Engineer: The target is bis(5'-nucleosyl)-tetraphosphatase (symmetrical) from Peptoniphilus: MEDQKNEIISIVGEKRYEHILRVRDVAIDLAKNYNISVEKAEIAAYYHDCAKATTQDKIYELCKKYGLKLSYKMQKAPKIIHAPLGAIIANKKFGIEDKDILNAIKYHTTGRENMSMLEKIIFVSDYIEPNRKFDGIDEIRKLAFENIDIALYKSLNNMIGYLLLKDEYIVSDTIGARNYIMEKYKWENSLKHL

The starting binder is a nanobody, numbered sequentially along its chain: DVQLVESGGGLVQPGGSLRLSCAASESISKRYSMAWYRQGPGEQRELVAVITSNGRTYYADSVKGRFTISRDNAKNMVYLLMSNLRPEDTAVYYCNRWAARPWGQGTQVTVSS

Structure prediction before any mutation:
Amino acid sequence: MEDQKNEIISIVGEKRYEHILRVRDVAIDLAKNYNISVEKAEIAAYYHDCAKATTQDKIYELCKKYGLKLSYKMQKAPKIIHAPLGAIIANKKFGIEDKDILNAIKYHTTGRENMSMLEKIIFVSDYIEPNRKFDGIDEIRKLAFENIDIALYKSLNNMIGYLLLKDEYIVSDTIGARNYIMEKYKWENSLKHL
Amino acid sequence: DVQLVESGGGLVQPGGSLRLSCAASESISKRYSMAWYRQGPGEQRELVAVITSNGRTYYADSVKGRFTISRDNAKNMVYLLMSNLRPEDTAVYYCNRWAARPWGQGTQVTVSS
Repeated sequence: MEDQKNEIISIVGEKRYEHILRVRDVAIDLAKNYNISVEKAEIAAYYHDCAKATTQDKIYELCKKYGLKLSYKMQKAPKIIHAPLGAIIANKKFGIEDKDILNAIKYHTTGRENMSMLEKIIFVSDYIEPNRKFDGIDEIRKLAFENIDIALYKSLNNMIGYLLLKDEYIVSDTIGARNYIMEKYKWENSLKHL
Repeated sequence: DVQLVESGGGLVQPGGSLRLSCAASESISKRYSMAWYRQGPGEQRELVAVITSNGRTYYADSVKGRFTISRDNAKNMVYLLMSNLRPEDTAVYYCNRWAARPWGQGTQVTVSS
């Protein structure tokens, strides 16, 4: 991974690289806490933003270079593009073949229904890393170590609420991710109370 | 049983320095990121500094350039060196695993002329 530092900085810049390291540090802590592969969490976090070039035009150039066609949702919400693009680049440029790692990269901006533990860890790590600032972040950070599903649910709700406030496009993947957790949690609680 | 013991607080004049110490169990001090928090009178508890297991550090904007977090893994100690202290730094300071609870007793820092 340290071998790739200069290549990643050349794409994302030094400021984004420092964000990547902060996300990696949180992902390592969460992987230890939940007894999942620290190595996979470190790799997924390290490459999660590898396609987040400094300008949108550069991101579009990478899309052409790596063969990512822009779907309707990507055209309406361009900020999500770097995640699926990043999975392609992680695979083709950096040799990452583990599908759980690639999916954690691919879905780290939107989420999806039925996320793996690694996917949840990367999503939440990106949302709570030490430089993030928003009301309620400390509670989400605490919940991340107690119940990753609750932290993820609150993170998704905050993201959806922010997008509504800004009158921005909300991709259905994020709604699906949020509702999947809500239904799973309420279903289990209903059954356990019998 | 995991214990976190903060010490080194006290009364200091503006512009002064203090070093806070945190004795933590080996099970958390080497394995996880460690943090200092503070809570001023009538205020919410806030994150001050973080040090990761790899030695990377992160600081609140209000203390950046004045405070230094460090770790001695051989002694299971985490430190907060506070310099150029201001009255606004007056608070109870707490050490813990980053993002974790519950909180210990903390150590009082009072910056007053």

Analyst: All structures and binding changes here come from computed predictions of each mutant's interface, not from measurements.

Engineer: The first mutant has Y58->F and A99->Q. In CDR2, Y58 touches target R22 and P130 and hydrogen-bonds to D25; in CDR3, A99 rests against target R141 and F145. Is complex formation favoured or disfavoured?

Analyst: Strongly disfavoured, by prediction. F58 keeps only target R22, Q99 keeps only R141, and binder W98 loses target I128 and F145. The missing hydroxyl and the extra bulk at 99 may both contribute.

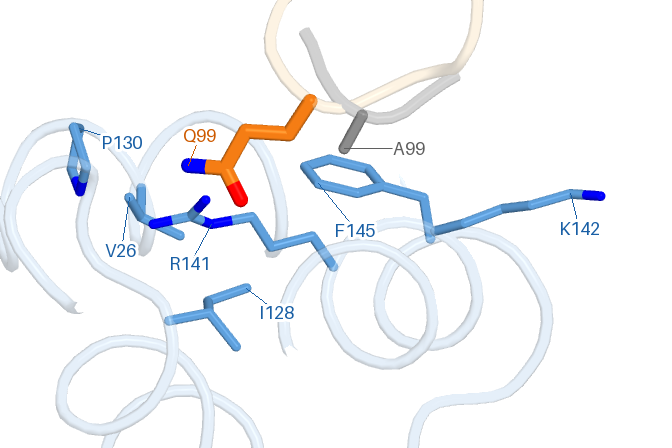
A99->Q is shown near target R141 and F145, with the old side chain gray, the new one orange and target residues blue. Each close-up shows one of several predicted models, with close polar atoms joined by dashes; the text counts only contacts that most of the models share.

Engineer: Next come R97->G and A99->D. R97 hydrogen-bonds to target N33, while A99 meets R141 and F145. Does this mutant gain or lose affinity?

Analyst: It loses much of its predicted affinity. G97 has no stable contact, D99 touches only target F145, and binder W98 loses I128 and R141. Both substitutions flank W98, so they may unsettle its fit.

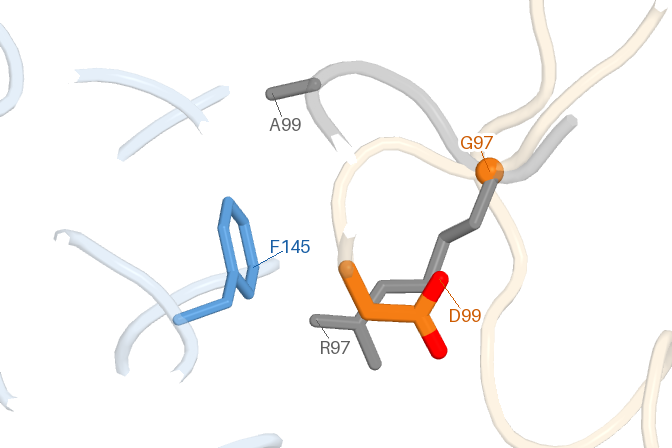
A99->D and R97->G appear beside target F145, with the old binder overlaid on the new pose.

Engineer: Take T52->F and N54->T in CDR2. T52 lies against target D25, and N54 grazes R24 and D25. Does binding get worse or better?

Analyst: Better, the predictions say, so this becomes the current lead. F52 spans target D25 and P130, and T54 hydrogen-bonds to D25. Binder Y58 trades its D25 bond for bonds to target N131 and the P130 backbone, while framework L47 also reaches P130. Fuller packing around that proline and the new bonds probably help, though neither substitution is isolated.

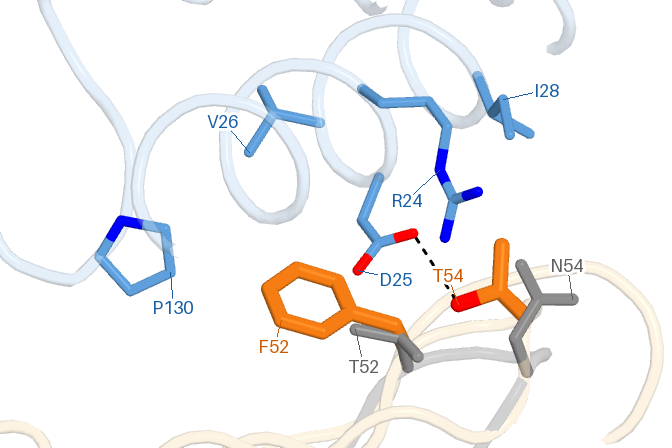
T52->F and N54->T are shown with target R24, D25 and P130.

Engineer: On that lead, consider Y32->F in CDR1 with A99->Q. Binder Y32 brushes target D29, K32 and N33; A99 still meets R141 and F145. True or false: this would outperform the current lead.

Analyst: False, it is predicted to underperform. F32 contacts target K32 and N33, and Q99 keeps both partners, but binder W98 loses I128 and R141. Glutamine may crowd its neighbour.

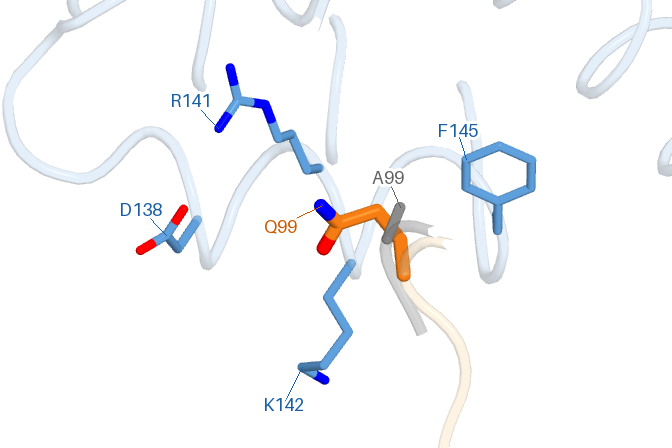
A99->Q is shown with target D138, R141, K142 and F145.

Engineer: Is Y58->Q with A99->D a gain-of-binding mutant? Y58 now touches target R22, P130 and N131, hydrogen-bonding to the latter two, and A99 sits against R141 and F145.

Analyst: No, predicted binding falls sharply. Q58 retains only target R22, and D99 only F145. Glutamine probably cannot match tyrosine's reach, and aspartate forms no salt bridge with target R141 to offset the likely cost of burying its charge.

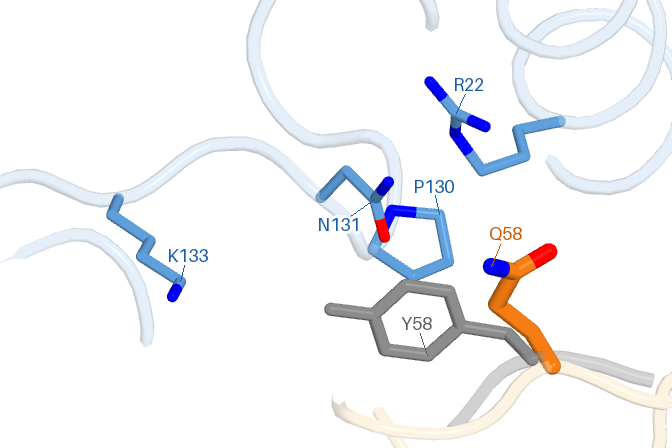
Y58->Q appears with target R22, P130 and N131.

Engineer: Characterise V50->K with Y58->F. V50 only skims target P130, while Y58 bonds to that residue's backbone and to N131.

Analyst: Severely impaired binding is predicted, with no reliable placement from which to read contacts. Plausibly, a long, charged lysine fits badly beside the proline, while phenylalanine lacks the hydroxyl for hydrogen bonding.

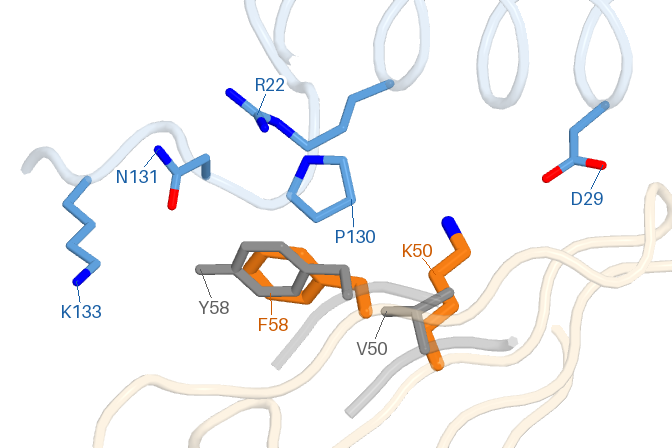
Y58->F and V50->K appear with target R22, D29, P130 and N131.

Engineer: F52 lies on target D25 and P130, and R97 now leans on target F145. Do F52->E and R97->Q favour or disfavour the complex?

Analyst: They heavily disfavour it in the model. The binder shifts, E52 sits against target D25, Q97 hardly reaches F145, and binder T54 loses its hydrogen bond. Repulsion between the two carboxylates is a likely contributor.

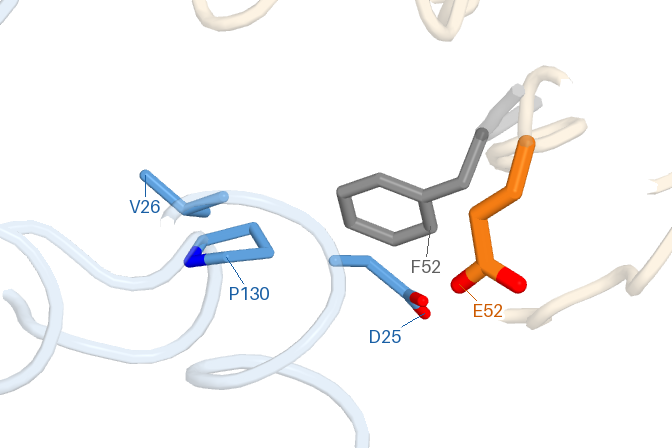
F52->E is shown with target D25, V26 and P130.

Engineer: Now R31->G and F52->Y. In CDR1, R31 touches and hydrogen-bonds to target K32; F52 covers target D25 and P130. Is affinity gained or lost?

Analyst: Predicted affinity drops steeply. G31 keeps only its backbone bond to target K32, and Y52 keeps both partners, so the contacts hardly explain so large a loss. Glycine may loosen the loop, or the added hydroxyl may fit poorly.

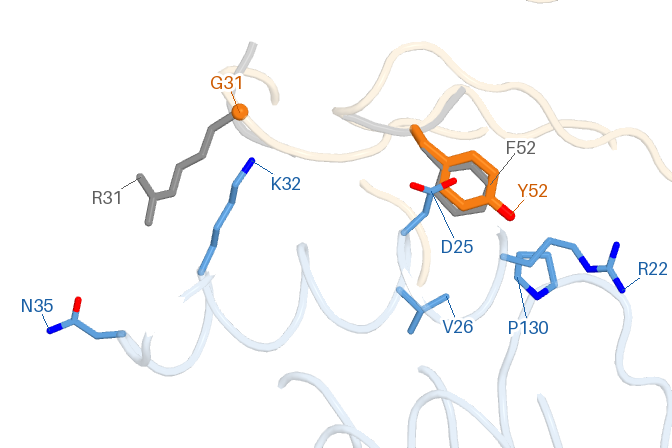
F52->Y and R31->G appear with target D25, K32 and P130.

Engineer: What about F52->L with W98->M? F52 contacts target D25 and P130, and W98 nestles among target V26, I128, P130, R141 and F145. Worse or better?

Analyst: Far worse, by prediction, and the binder finds no convincing position. Both replacements are hydrophobic, which suggests that greasiness alone cannot replace a broad aromatic ring at one or both sites.

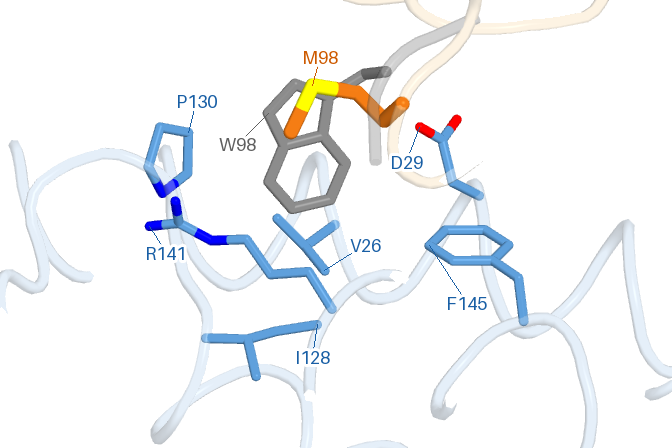
W98->M is overlaid on the earlier design's pose, among target V26, I128, P130, R141 and F145.

Engineer: Binder Y32 lightly touches target D29, K32 and N33, and R97 meets target F145. True or false: Y32->K with R97->L would beat the current lead.

Analyst: False, they are predicted to tie, and the lead stays. Neither new residue holds a contact. Binder R31 loses contacts with target K32, while F52 gains target V26. The original side chains at 32 and 97 seem dispensable.

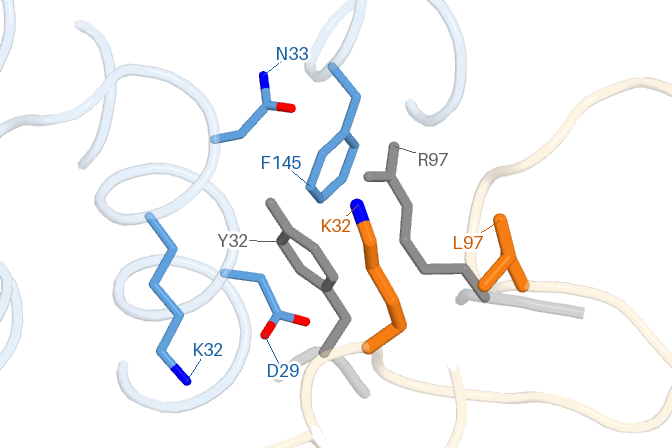
Y32->K and R97->L are shown with target D29, K32, N33 and F145.

Engineer: Does Y32->N with F52->E count as a gain of binding? It replaces that same lightly engaged tyrosine and the ring on target D25 and P130.

Analyst: No, a large loss is computed, without a dependable pose. Since Y32 appears replaceable, the likelier cause is exchanging the ring for an acid beside target D25.

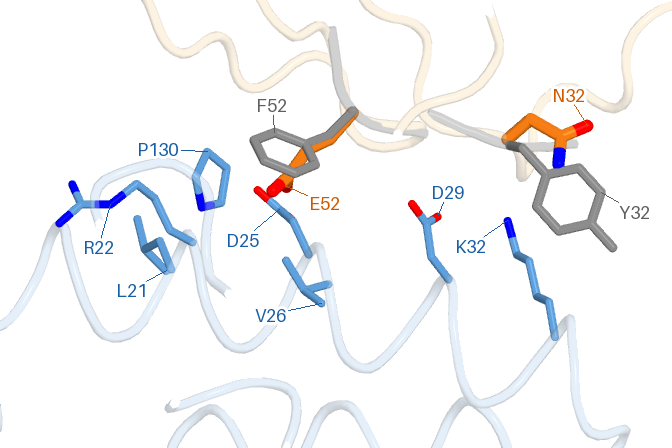
F52->E and Y32->N are overlaid on the earlier design's pose, near target D25, D29, K32 and P130.

Engineer: Characterise R97->L with W98->G. R97 touches target F145, and W98 fills the patch around target V26, I128, P130, R141 and F145.

Analyst: Modelled binding is greatly impaired, and no trustworthy arrangement emerges. R97->L is tolerated alongside Y32->K, so suspicion falls on losing the tryptophan: glycine has no side chain to cover that largely nonpolar patch.

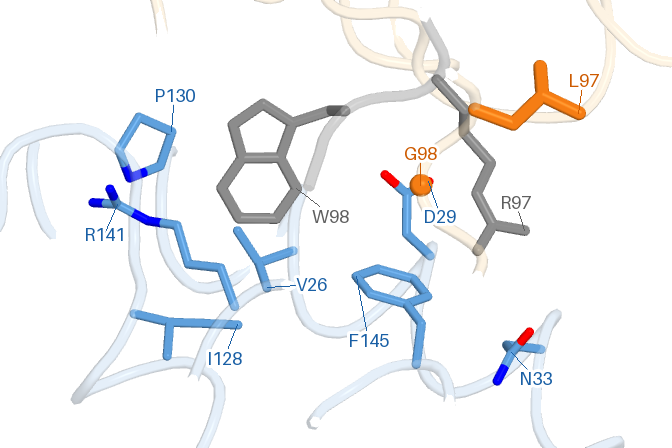
W98->G and R97->L appear with target V26, I128, P130, R141 and F145.

Engineer: R31 holds target K32, and F52 bridges target D25 and P130. Is complex formation favoured by R31->I with F52->A?

Analyst: It is predicted to be disfavoured. I31 keeps only the backbone bond, and A52 touches only target D25. Binder Y58 gives up its bonds to P130 and N131 and returns to D25, suggesting that F52 helps position it.

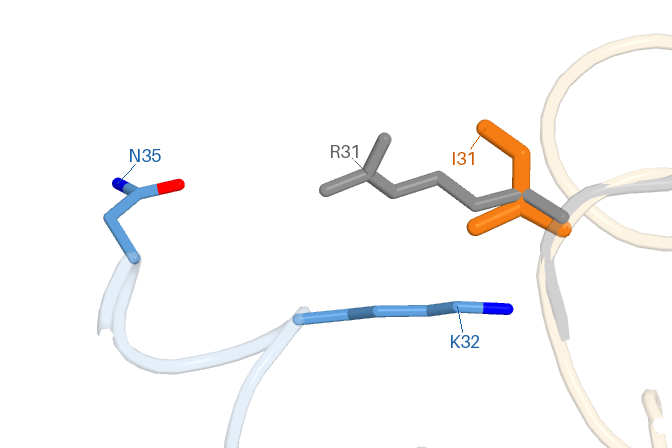
R31->I is shown with target K32 and N35.

Engineer: Consider Y32->N with R101->E. Y32 grazes target D29, K32 and N33, while R101 in CDR3 lies against the similarly charged target K142. Does affinity rise or fall?

Analyst: Predicted affinity rises, making this the current lead. Neither new residue keeps a steady contact. Binder F52 gains target V26 and binder R56 settles against D25, though R31 loses contacts with target K32. Similar shifts accompany the tied Y32->K mutant, so relief of repulsion with target K142 is a plausible reason, but neither substitution is tested alone.

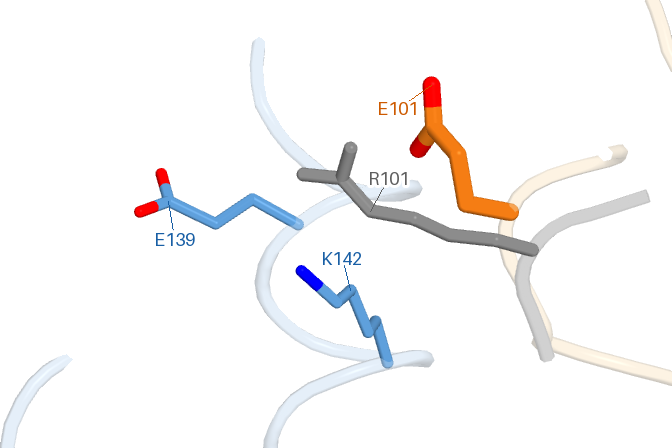
R101->E is shown with target E139 and K142.

Engineer: From there, take S53->T and R56->G in CDR2. S53 hydrogen-bonds to target D29 and K32. R56 forms salt bridges with target E18 and D25, touches L21 and sits near R24. Better or worse?

Analyst: Most likely neither, by prediction, so the lead stands. T53 bonds only to target K32, and G56 scarcely reaches D25. The salt bridges may add little overall, perhaps because repulsion from target R24 offsets them.

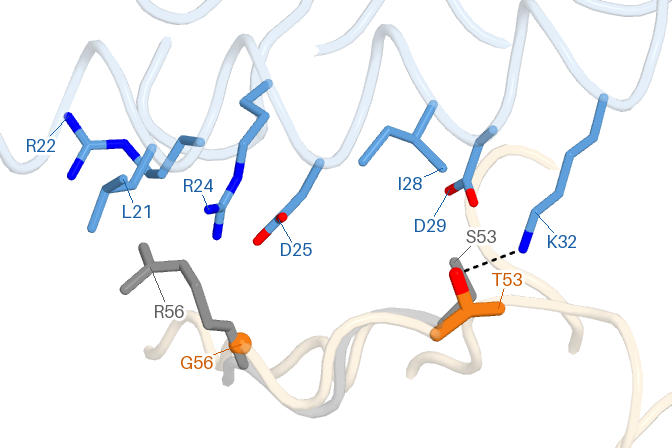
R56->G and S53->T appear with target L21, R24, D25, D29 and K32.

Engineer: Binder S29 in CDR1 has no lasting contact, and S53 bonds to target D29 and K32. True or false: S29->V with S53->T would outperform the current lead.

Analyst: False, a tie is expected, and neither substitution is kept. V29 stays unengaged, and T53 again bonds only to target K32. The bond from position 53 to target D29 appears expendable.

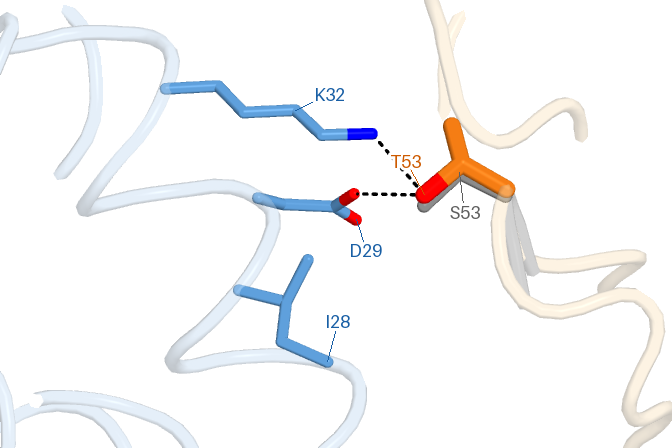
S53->T is shown with target I28, D29 and K32.

Engineer: Is R56->F with Y58->M a gain-of-binding mutant? R56 pairs with target E18 and D25; Y58 touches target R22 and bonds to P130 and N131.

Analyst: No, it loses heavily in predicted binding. F56 lies on target L21, R22 and D25, and M58 still touches R22, P130 and N131, but their salt bridges and hydrogen bonds are gone. Because R56->G is tolerated, losing the tyrosine is the likelier cause, though F56 could also contribute.

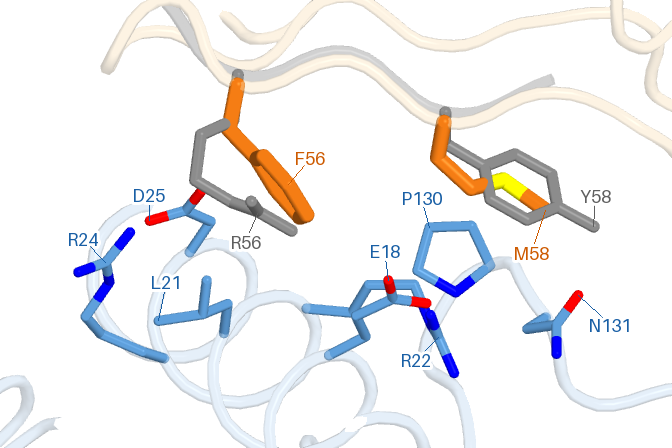
R56->F and Y58->M appear with target E18, L21, R22, D25, P130 and N131.

Engineer: Which design is best overall?

Analyst: The one carrying T52->F, N54->T, Y32->N and R101->E. Its interface is confidently modelled, and it is predicted to bind far better than the start: DVQLVESGGGLVQPGGSLRLSCAASESISKRNSMAWYRQGPGEQRELVAVIFSTGRTYYADSVKGRFTISRDNAKNMVYLLMSNLRPEDTAVYYCNRWAAEPWGQGTQVTVSS

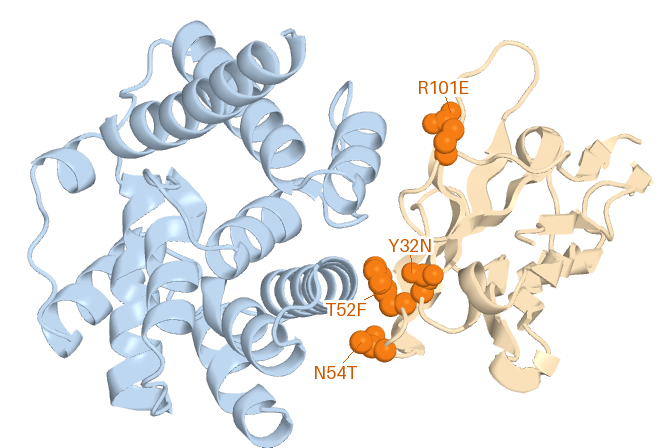
The whole final complex shows the target in pale blue, the binder in pale orange and side chains that differ from the start as orange spheres.

Engineer: What does this target want from a binder?

Analyst: The predictions favour three aromatics around target P130: F52 extending to target D25 and V26, Y58 hydrogen-bonding to target N131 and the P130 backbone, and W98 covering target V26, R141 and F145. They also favour a small A99 beside the tryptophan, T54 bonding to target D25, and probably no positive charge at 101 near target K142. Binder S33 and S53 add hydrogen bonds to target D29, while binder positions 29, 32, 53, 56 and 97 tolerate some change.

The substitutions come in pairs, so individual roles are inferred. With that caution, the predictions argue against replacing any of the three aromatics, even conservatively, putting an acid at 52, or placing glutamine or aspartate at 99. Mutants that replace R31 or put lysine at 50 also fare poorly.